# Nanobody variants against a Flavobacteriaceae glycerophosphoryl diester phosphodiesterase

Target, glycerophosphoryl diester phosphodiesterase: MLKKQGLLALVVVSLLSCTQMQEDPIIIGHRGARGHVVENSLPSIKKAIDLGSDAIEIDVFKIADGSIIVFHDDTVDRLTQATGPIEAYTKETLDTLTLEGGVKIPTLEQVLDLIDAKVVLNVELKGAGTAKPVHEILQSYIDNKGWKIEDFIISSFRWDELQAIRELNPKMPIGILTSEDIDGAIAEGEKLSAVAIHPHFKSLNSQNVDLMHERNFKIYPWTVNDTQDIKAMKIFKVDGIITDYPDRVQ

Starting nanobody (VHH): QVQLQESGGGLVQPGGSLRLSCAASGFTLSSYSMHWVRQAPEKGLEWVSTIDADGSNTYYKDSVKGRFTVSRDNAKNTLYLQMNSLKPEDAAQYYCARANPEELTTYYRGQGTQVTVSS

Backbone model:
């Protein structure tokens, strides 16, 4: 009787230990905390950190004077009172613009200084010609400002920009962005020795999640905002959740 | 080489609907985010809507949200704007647009199509 109870208790403890040791997905603040504060701004990034994000995702463009600017759209029209392509601006002319709440469009360096290596930074390359200048900035912060290479993930829908990153740095963490092309993203990720695939969350099913994990990729779906969808991603055992609402993932 | 041609404008009563089309050539539409902008007489360009290259995200100016729907058919190199519940303040020349990163203040855009809303 006691030996059978001891065996049952051991099995129960093992099952509970497996459940308790199951990794929760990391929280990745999309453009900061876009659901709470204007996207891709210093206040939004600070908010996402305060809400308990493990990582922050931002979008970057190279602009006309060579600066790297944190901004999502290829034009300024949606988020400012001006019009025109973001890449045609200079830092000086962008400083005449404001986002909602009177905040300025930040540089990559301003974001790095704010984060101060406290959380992982996912940098999404949006425009052409970003790979080299972004890499130079990140490397300078690794060399001089206390950042470690594992504190970064560089992602893009522009897979040629990710190839340029890999040619510059064999160890830089890369995430392959895709909407629905999971098989193509796996092939590209293997080619580039990527650490992660960033798929649209609605493209996921048990079969392709298992395949990406079998191929040793982390899975960081975007953009998962509804609490039911967050629960579904946790059931899939994704490794991180890119969300406008970091507070909902906990 | 980049060419955009808008069509589908016209005269409509308040509350009416129009569907604008934009035929694209000289570039691969599926590689670019696309925009609708408009210009009323004696006013500057006003951003209306944006759609991402693969159609996964759409964005709208607050004053048109819920009434306008942007879509794309990348196989036909065509962009659309469905405009419902039109108001007099929506009257303008409408342009589809692609960012031109080599010019400080301009889009690639067509000649536009006129939307007139009158009772």

The site lay mostly on target loops, with Glu87 and Ala88 contributed by a helix. In the binder's CDR1, His35 hydrogen-bonded to target Asp74 and rested against Thr75, while framework Trp47 lay against target Asp77 and Arg78. In CDR2, Asp54 hydrogen-bonded to target Ser179, Ser56 met target Trp222, and Tyr59 hydrogen-bonded to target Arg31 and leaned on Arg78. In CDR3, Ala99, Pro101 and Leu104 sat against target Asp74, Glu87 and Ala88 respectively, and Tyr107 engaged target Thr75 and Asp77.

All structures and binding effects here were predicted by computation, and none was measured at the bench. Numbering runs sequentially along each chain and follows no antibody scheme. Every swap was made in the binder, on the current lead, which at first was the starting nanobody.

## p.Pro101Leu

With p.Pro101Leu introduced, predicted affinity for the target fell. Pro101 in CDR3 had rested against target Glu87, and the leucine design could not be placed reliably. Proline restricts the backbone, so leucine may have loosened the loop despite offering more nonpolar surface. The swap was dropped.

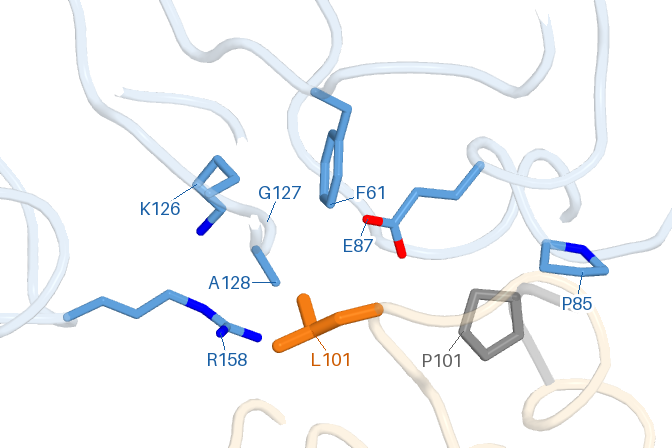
The p.Pro101Leu variant laid onto the earlier pose, with the old side chain gray, the new one orange, and target residues including Pro85, Glu87 and Lys126 blue. The close-ups each come from a single predicted structure, whose polar contacts are dashed; the description keeps to bonds found in a majority of the models.

## p.Ser33Asn

After p.Ser33Asn, modelled affinity was lower than the current lead's. Ser33 in CDR1 had only grazed target Asp74, and the asparagine design gave no dependable pose. A longer side chain may have been hard to accommodate beside that aspartate, and serine stayed.

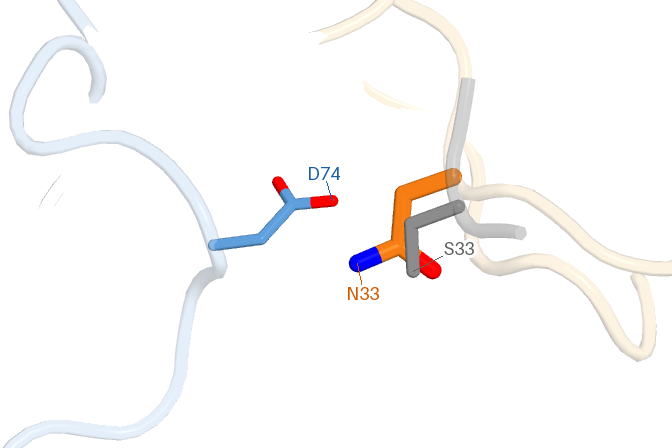
The p.Ser33Asn swap beside target Asp74.

## p.Pro101Asn and p.Glu103Ile

The binder with p.Pro101Asn and p.Glu103Ile was predicted to be a far weaker hit than the current lead. In CDR3, Pro101 had met target Glu87, while Glu103 had brushed target Pro85 and Ala88. No trustworthy pose emerged. The loop lost both a rigid residue and a charged one, and their effects could not be separated. Neither swap was kept.

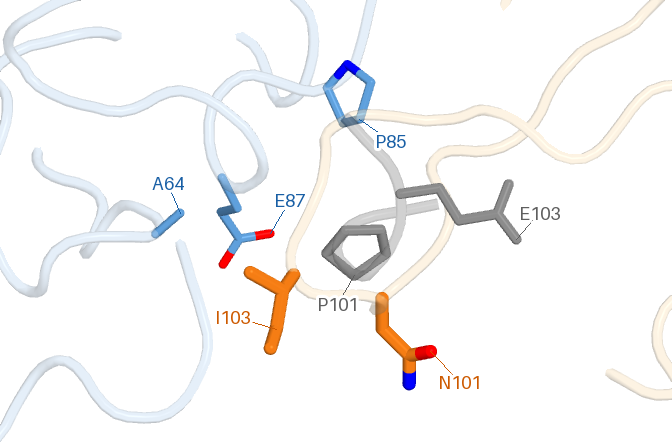
The p.Pro101Asn and p.Glu103Ile swaps laid onto the earlier pose, near target Ala64, Pro85 and Glu87.

## p.Pro101Gly

With p.Pro101Gly introduced, computed affinity fell sharply, and the binder's placement became uncertain. Glycine removed the ring that had lain against target Glu87 and gave the backbone much more freedom, which probably made the CDR3 shape harder to hold. Proline was retained.

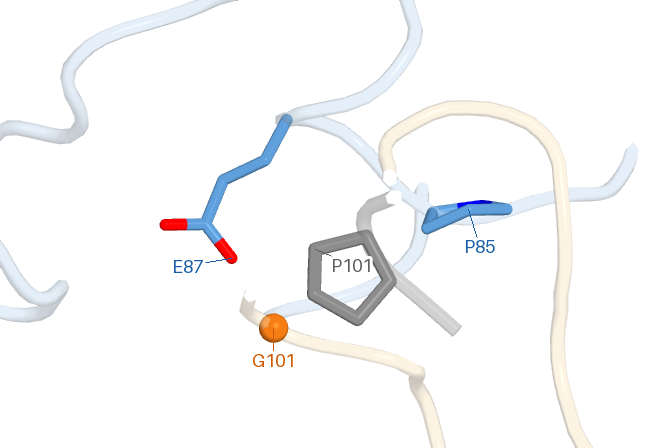
The p.Pro101Gly swap laid onto the earlier pose, with target Pro85 and Glu87.

## p.Tyr107His

After p.Tyr107His, expected affinity was far lower. Tyr107 in CDR3 had pressed against target Thr75 and hydrogen-bonded to target Asp77. The variant had no reliable pose, but histidine is shorter and lacks the phenolic hydroxyl, so it plausibly could not do both jobs. The current lead stood.

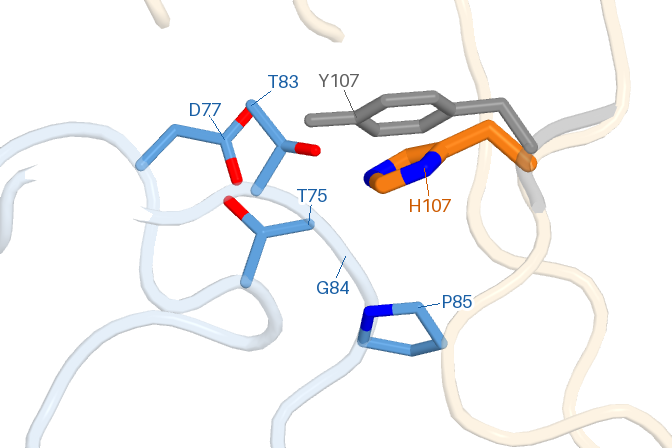
The p.Tyr107His swap laid onto the earlier pose, near target Thr75, Asp77 and Thr83 to Pro85.

## p.Ser33His

The binder with p.Ser33His was a weaker predicted hit than the current lead and was set aside. Where serine had lightly touched target Asp74, histidine's contacts could not be modelled with confidence. Together with the asparagine result, this suggested limited room at this CDR1 position.

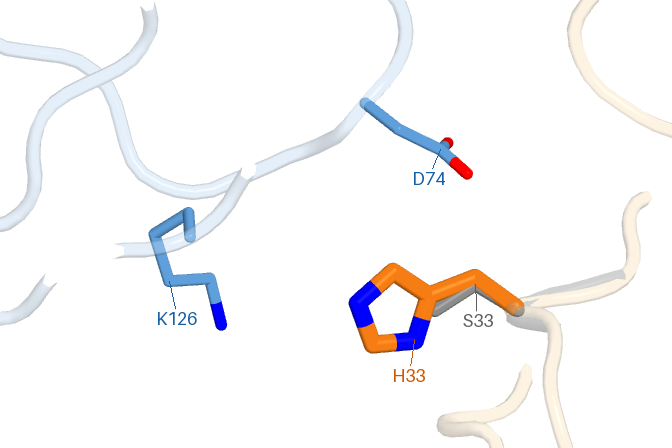
The p.Ser33His swap laid onto the earlier pose, with target Asp74 and Lys126.

## p.Ser56Phe

With p.Ser56Phe introduced, predicted affinity rose. Ser56 in CDR2 had sat against target Trp222, whereas phenylalanine lay against target Ser179, Glu180 and His200. The broad ring probably covered loop surface that serine could not reach, since even polar residues offer carbon atoms for an aromatic ring to rest on. This design became the current lead.

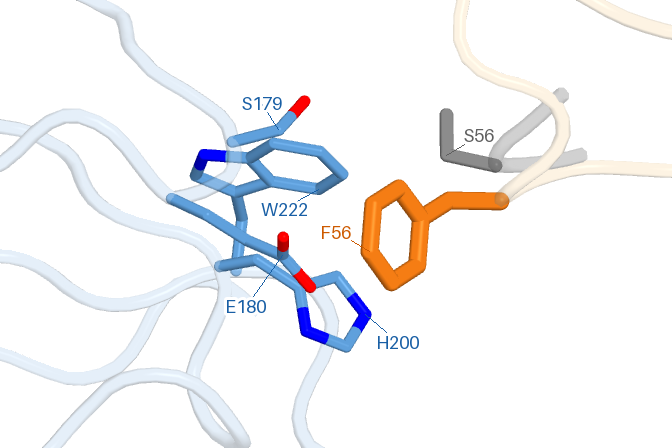
The p.Ser56Phe swap among target Ser179, Glu180, His200 and Trp222.

## p.His35Tyr

After p.His35Tyr, modelled affinity was far below that of the current lead, which now carried Phe56. His35 in CDR1 had hydrogen-bonded to target Asp74 and fitted against Thr75; the tyrosine design yielded no credible pose. Tyrosine can also donate a hydrogen bond, but its greater length probably misplaced the donor or crowded the site. Histidine stayed.

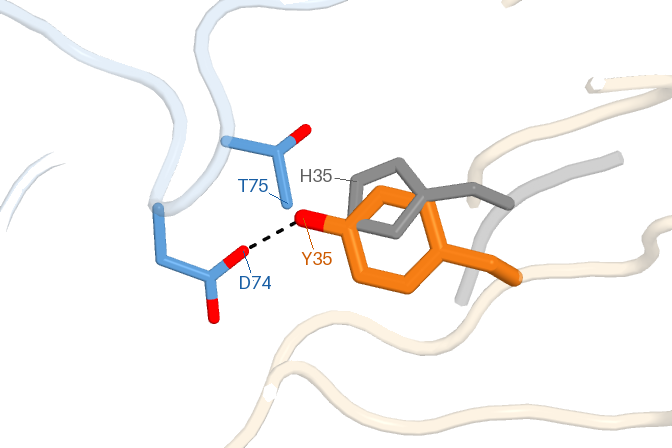
The p.His35Tyr swap next to target Asp74 and Thr75.

## p.Asp54Ala and p.Tyr107His

The binder with p.Asp54Ala and p.Tyr107His was computed to be a far weaker hit than the current lead. In that lead's model both residues made only glancing contacts, Asp54 with target Phe157, Ser179 and Trp222, and Tyr107 with target Asp77, Thr83 and Gly84. These did not explain so large a loss, and the variant could not be placed reliably. Because p.Tyr107His alone had been very costly earlier, it may have sufficed here, leaving alanine's effect unknown. Both swaps were dropped.

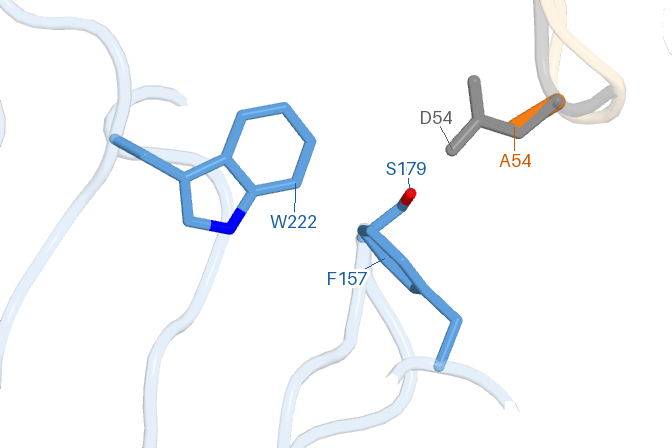
The p.Asp54Ala swap laid onto the earlier pose, near target Phe157, Ser179 and Trp222.

## p.Asp54Asn

With p.Asp54Asn introduced, predicted affinity held roughly steady. Asp54 in CDR2 had skimmed target Phe157, Ser179 and Trp222, and asparagine formed a hydrogen bond to Ser179. The two side chains are similar in shape, so the negative charge seemed dispensable, although the new bond brought no clear gain. The current lead kept aspartate.

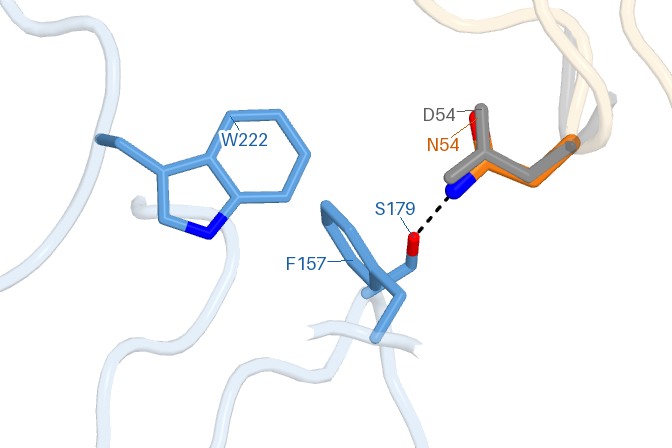
The p.Asp54Asn swap with target Phe157, Ser179 and Trp222.

## p.His35Asn

After p.His35Asn, computed affinity was far lower, and no dependable pose remained. Asparagine can sometimes mimic histidine's hydrogen bonding, but here it may have lacked the reach to target Asp74 and the ring surface to cover Thr75. With both a larger and a smaller replacement faring badly, His35 appeared to be a close geometric fit, and it was retained.

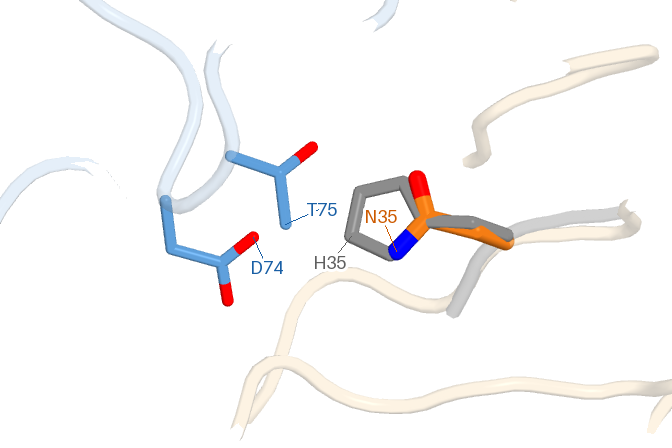
The p.His35Asn swap beside target Asp74 and Thr75.

## p.Thr106Gly

The binder with p.Thr106Gly was predicted to be a far stronger hit than the current lead. Thr106 in CDR3 had only brushed target Gly84 and Pro85, and glycine kept just a light touch on Pro85. Elsewhere, binder Asp54 settled against target Ser179.

The local contacts did not account for the size of the gain. Removing a branched side chain may have relieved strain, or glycine may have allowed a backbone turn that seated the binder better. This design, carrying Phe56 and Gly106, became the current lead.

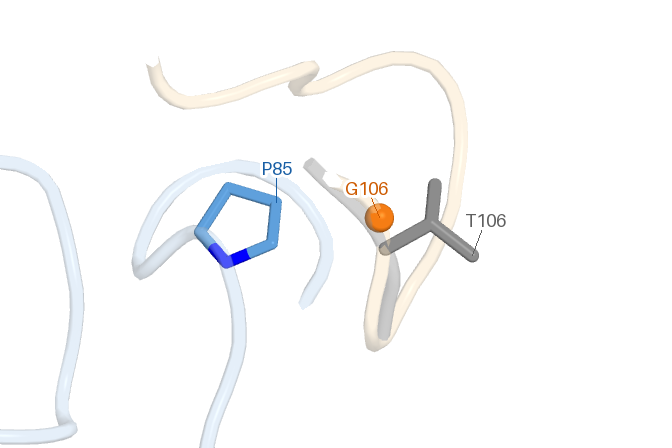
The p.Thr106Gly swap near target Pro85.

## p.Pro101Gly on the Phe56 and Gly106 background

With p.Pro101Gly introduced into this lead, expected affinity fell steeply. Pro101 had by now only grazed target Pro85, Glu87 and Ala88, and glycine still grazed the first two, but the pose shifted. Binder Asp54 lost its hydrogen bond and close contact with target Ser179 and moved against Trp222, while binder Leu104 lost its hold on target Tyr89.

These distant changes suggested that proline mattered more for shaping CDR3 and orienting the binder than for its own contacts. The swap was not kept.

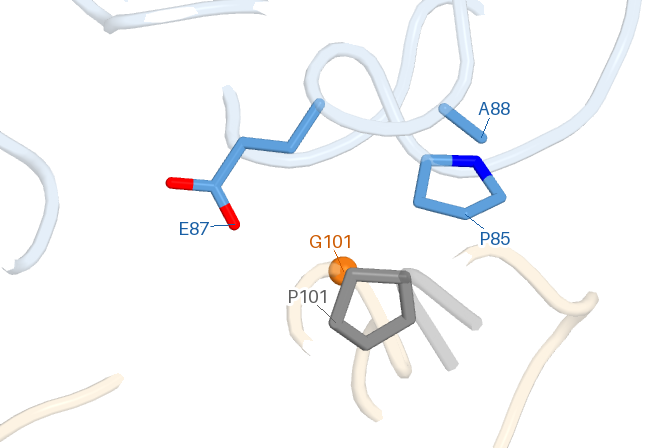
The p.Pro101Gly swap with target Pro85, Glu87 and Ala88.

## p.Ala53Phe and p.Phe56Tyr

After p.Ala53Phe and p.Phe56Tyr, both in CDR2, predicted affinity was higher than the current lead's. Ala53 had made no consistent target contact, whereas Phe53 reached target Phe157, pairing two aromatic side chains. Phe56 had lain against target Ser179, Glu180, His200 and, in this lead, Trp222. Tyr56 kept the first three and added a hydrogen bond to Glu180, whose carboxylate is a natural partner for a hydroxyl. Either swap or both could have produced the gain, and both were carried forward.

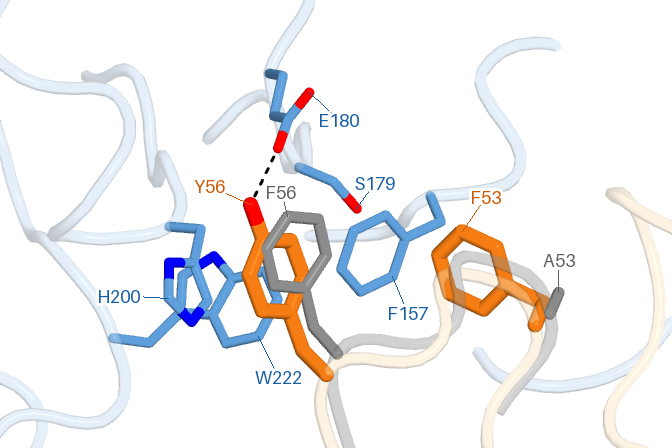
The p.Ala53Phe and p.Phe56Tyr swaps among target Phe157, Ser179, Glu180, His200 and Trp222.

## The final design and what the predictions favored

The best design overall combined p.Ala53Phe, p.Ser56Tyr and p.Thr106Gly. It was predicted to bind far better than the starting nanobody, and its interface was modelled with confidence.

Final nanobody: QVQLQESGGGLVQPGGSLRLSCAASGFTLSSYSMHWVRQAPEKGLEWVSTIDFDGYNTYYKDSVKGRFTVSRDNAKNTLYLQMNSLKPEDAAQYYCARANPEELTGYYRGQGTQVTVSS

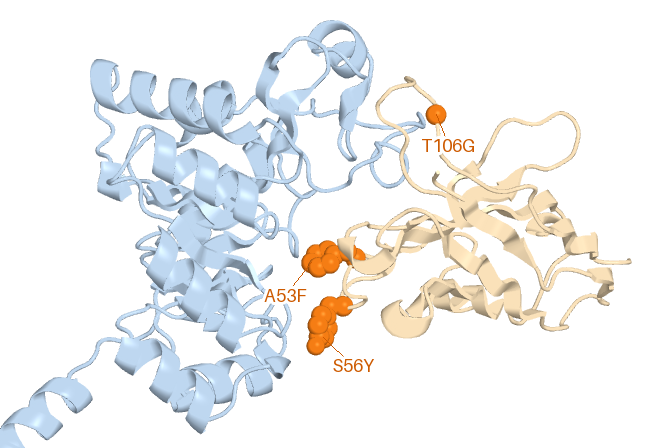
The whole final complex, with the target pale blue, the binder pale orange, and side chains that differ from the start as orange spheres.

The predictions favored a binder that met the target's acidic loop with ring-shaped hydrogen-bond donors: His35 for target Asp74 and Tyr107 for target Asp77, both resting on Thr75. Binder Trp47, Tyr59, Ala99 and Leu104 also carried the interface, although none was varied.

In CDR2, they favored an aromatic residue at 56 against target Ser179, Glu180 and His200, with the best result from Tyr56 together with Phe53 facing target Phe157. Position 54 accepted either aspartate or asparagine beside target Ser179. In CDR3, they favored rigid proline at 101 and glycine at 106.

They argued against replacing binder His35, Pro101 or Tyr107, and against enlarging Ser33. A faint contact did not mark a position as unimportant, since swaps at lightly touching CDR3 residues moved predicted affinity strongly in both directions.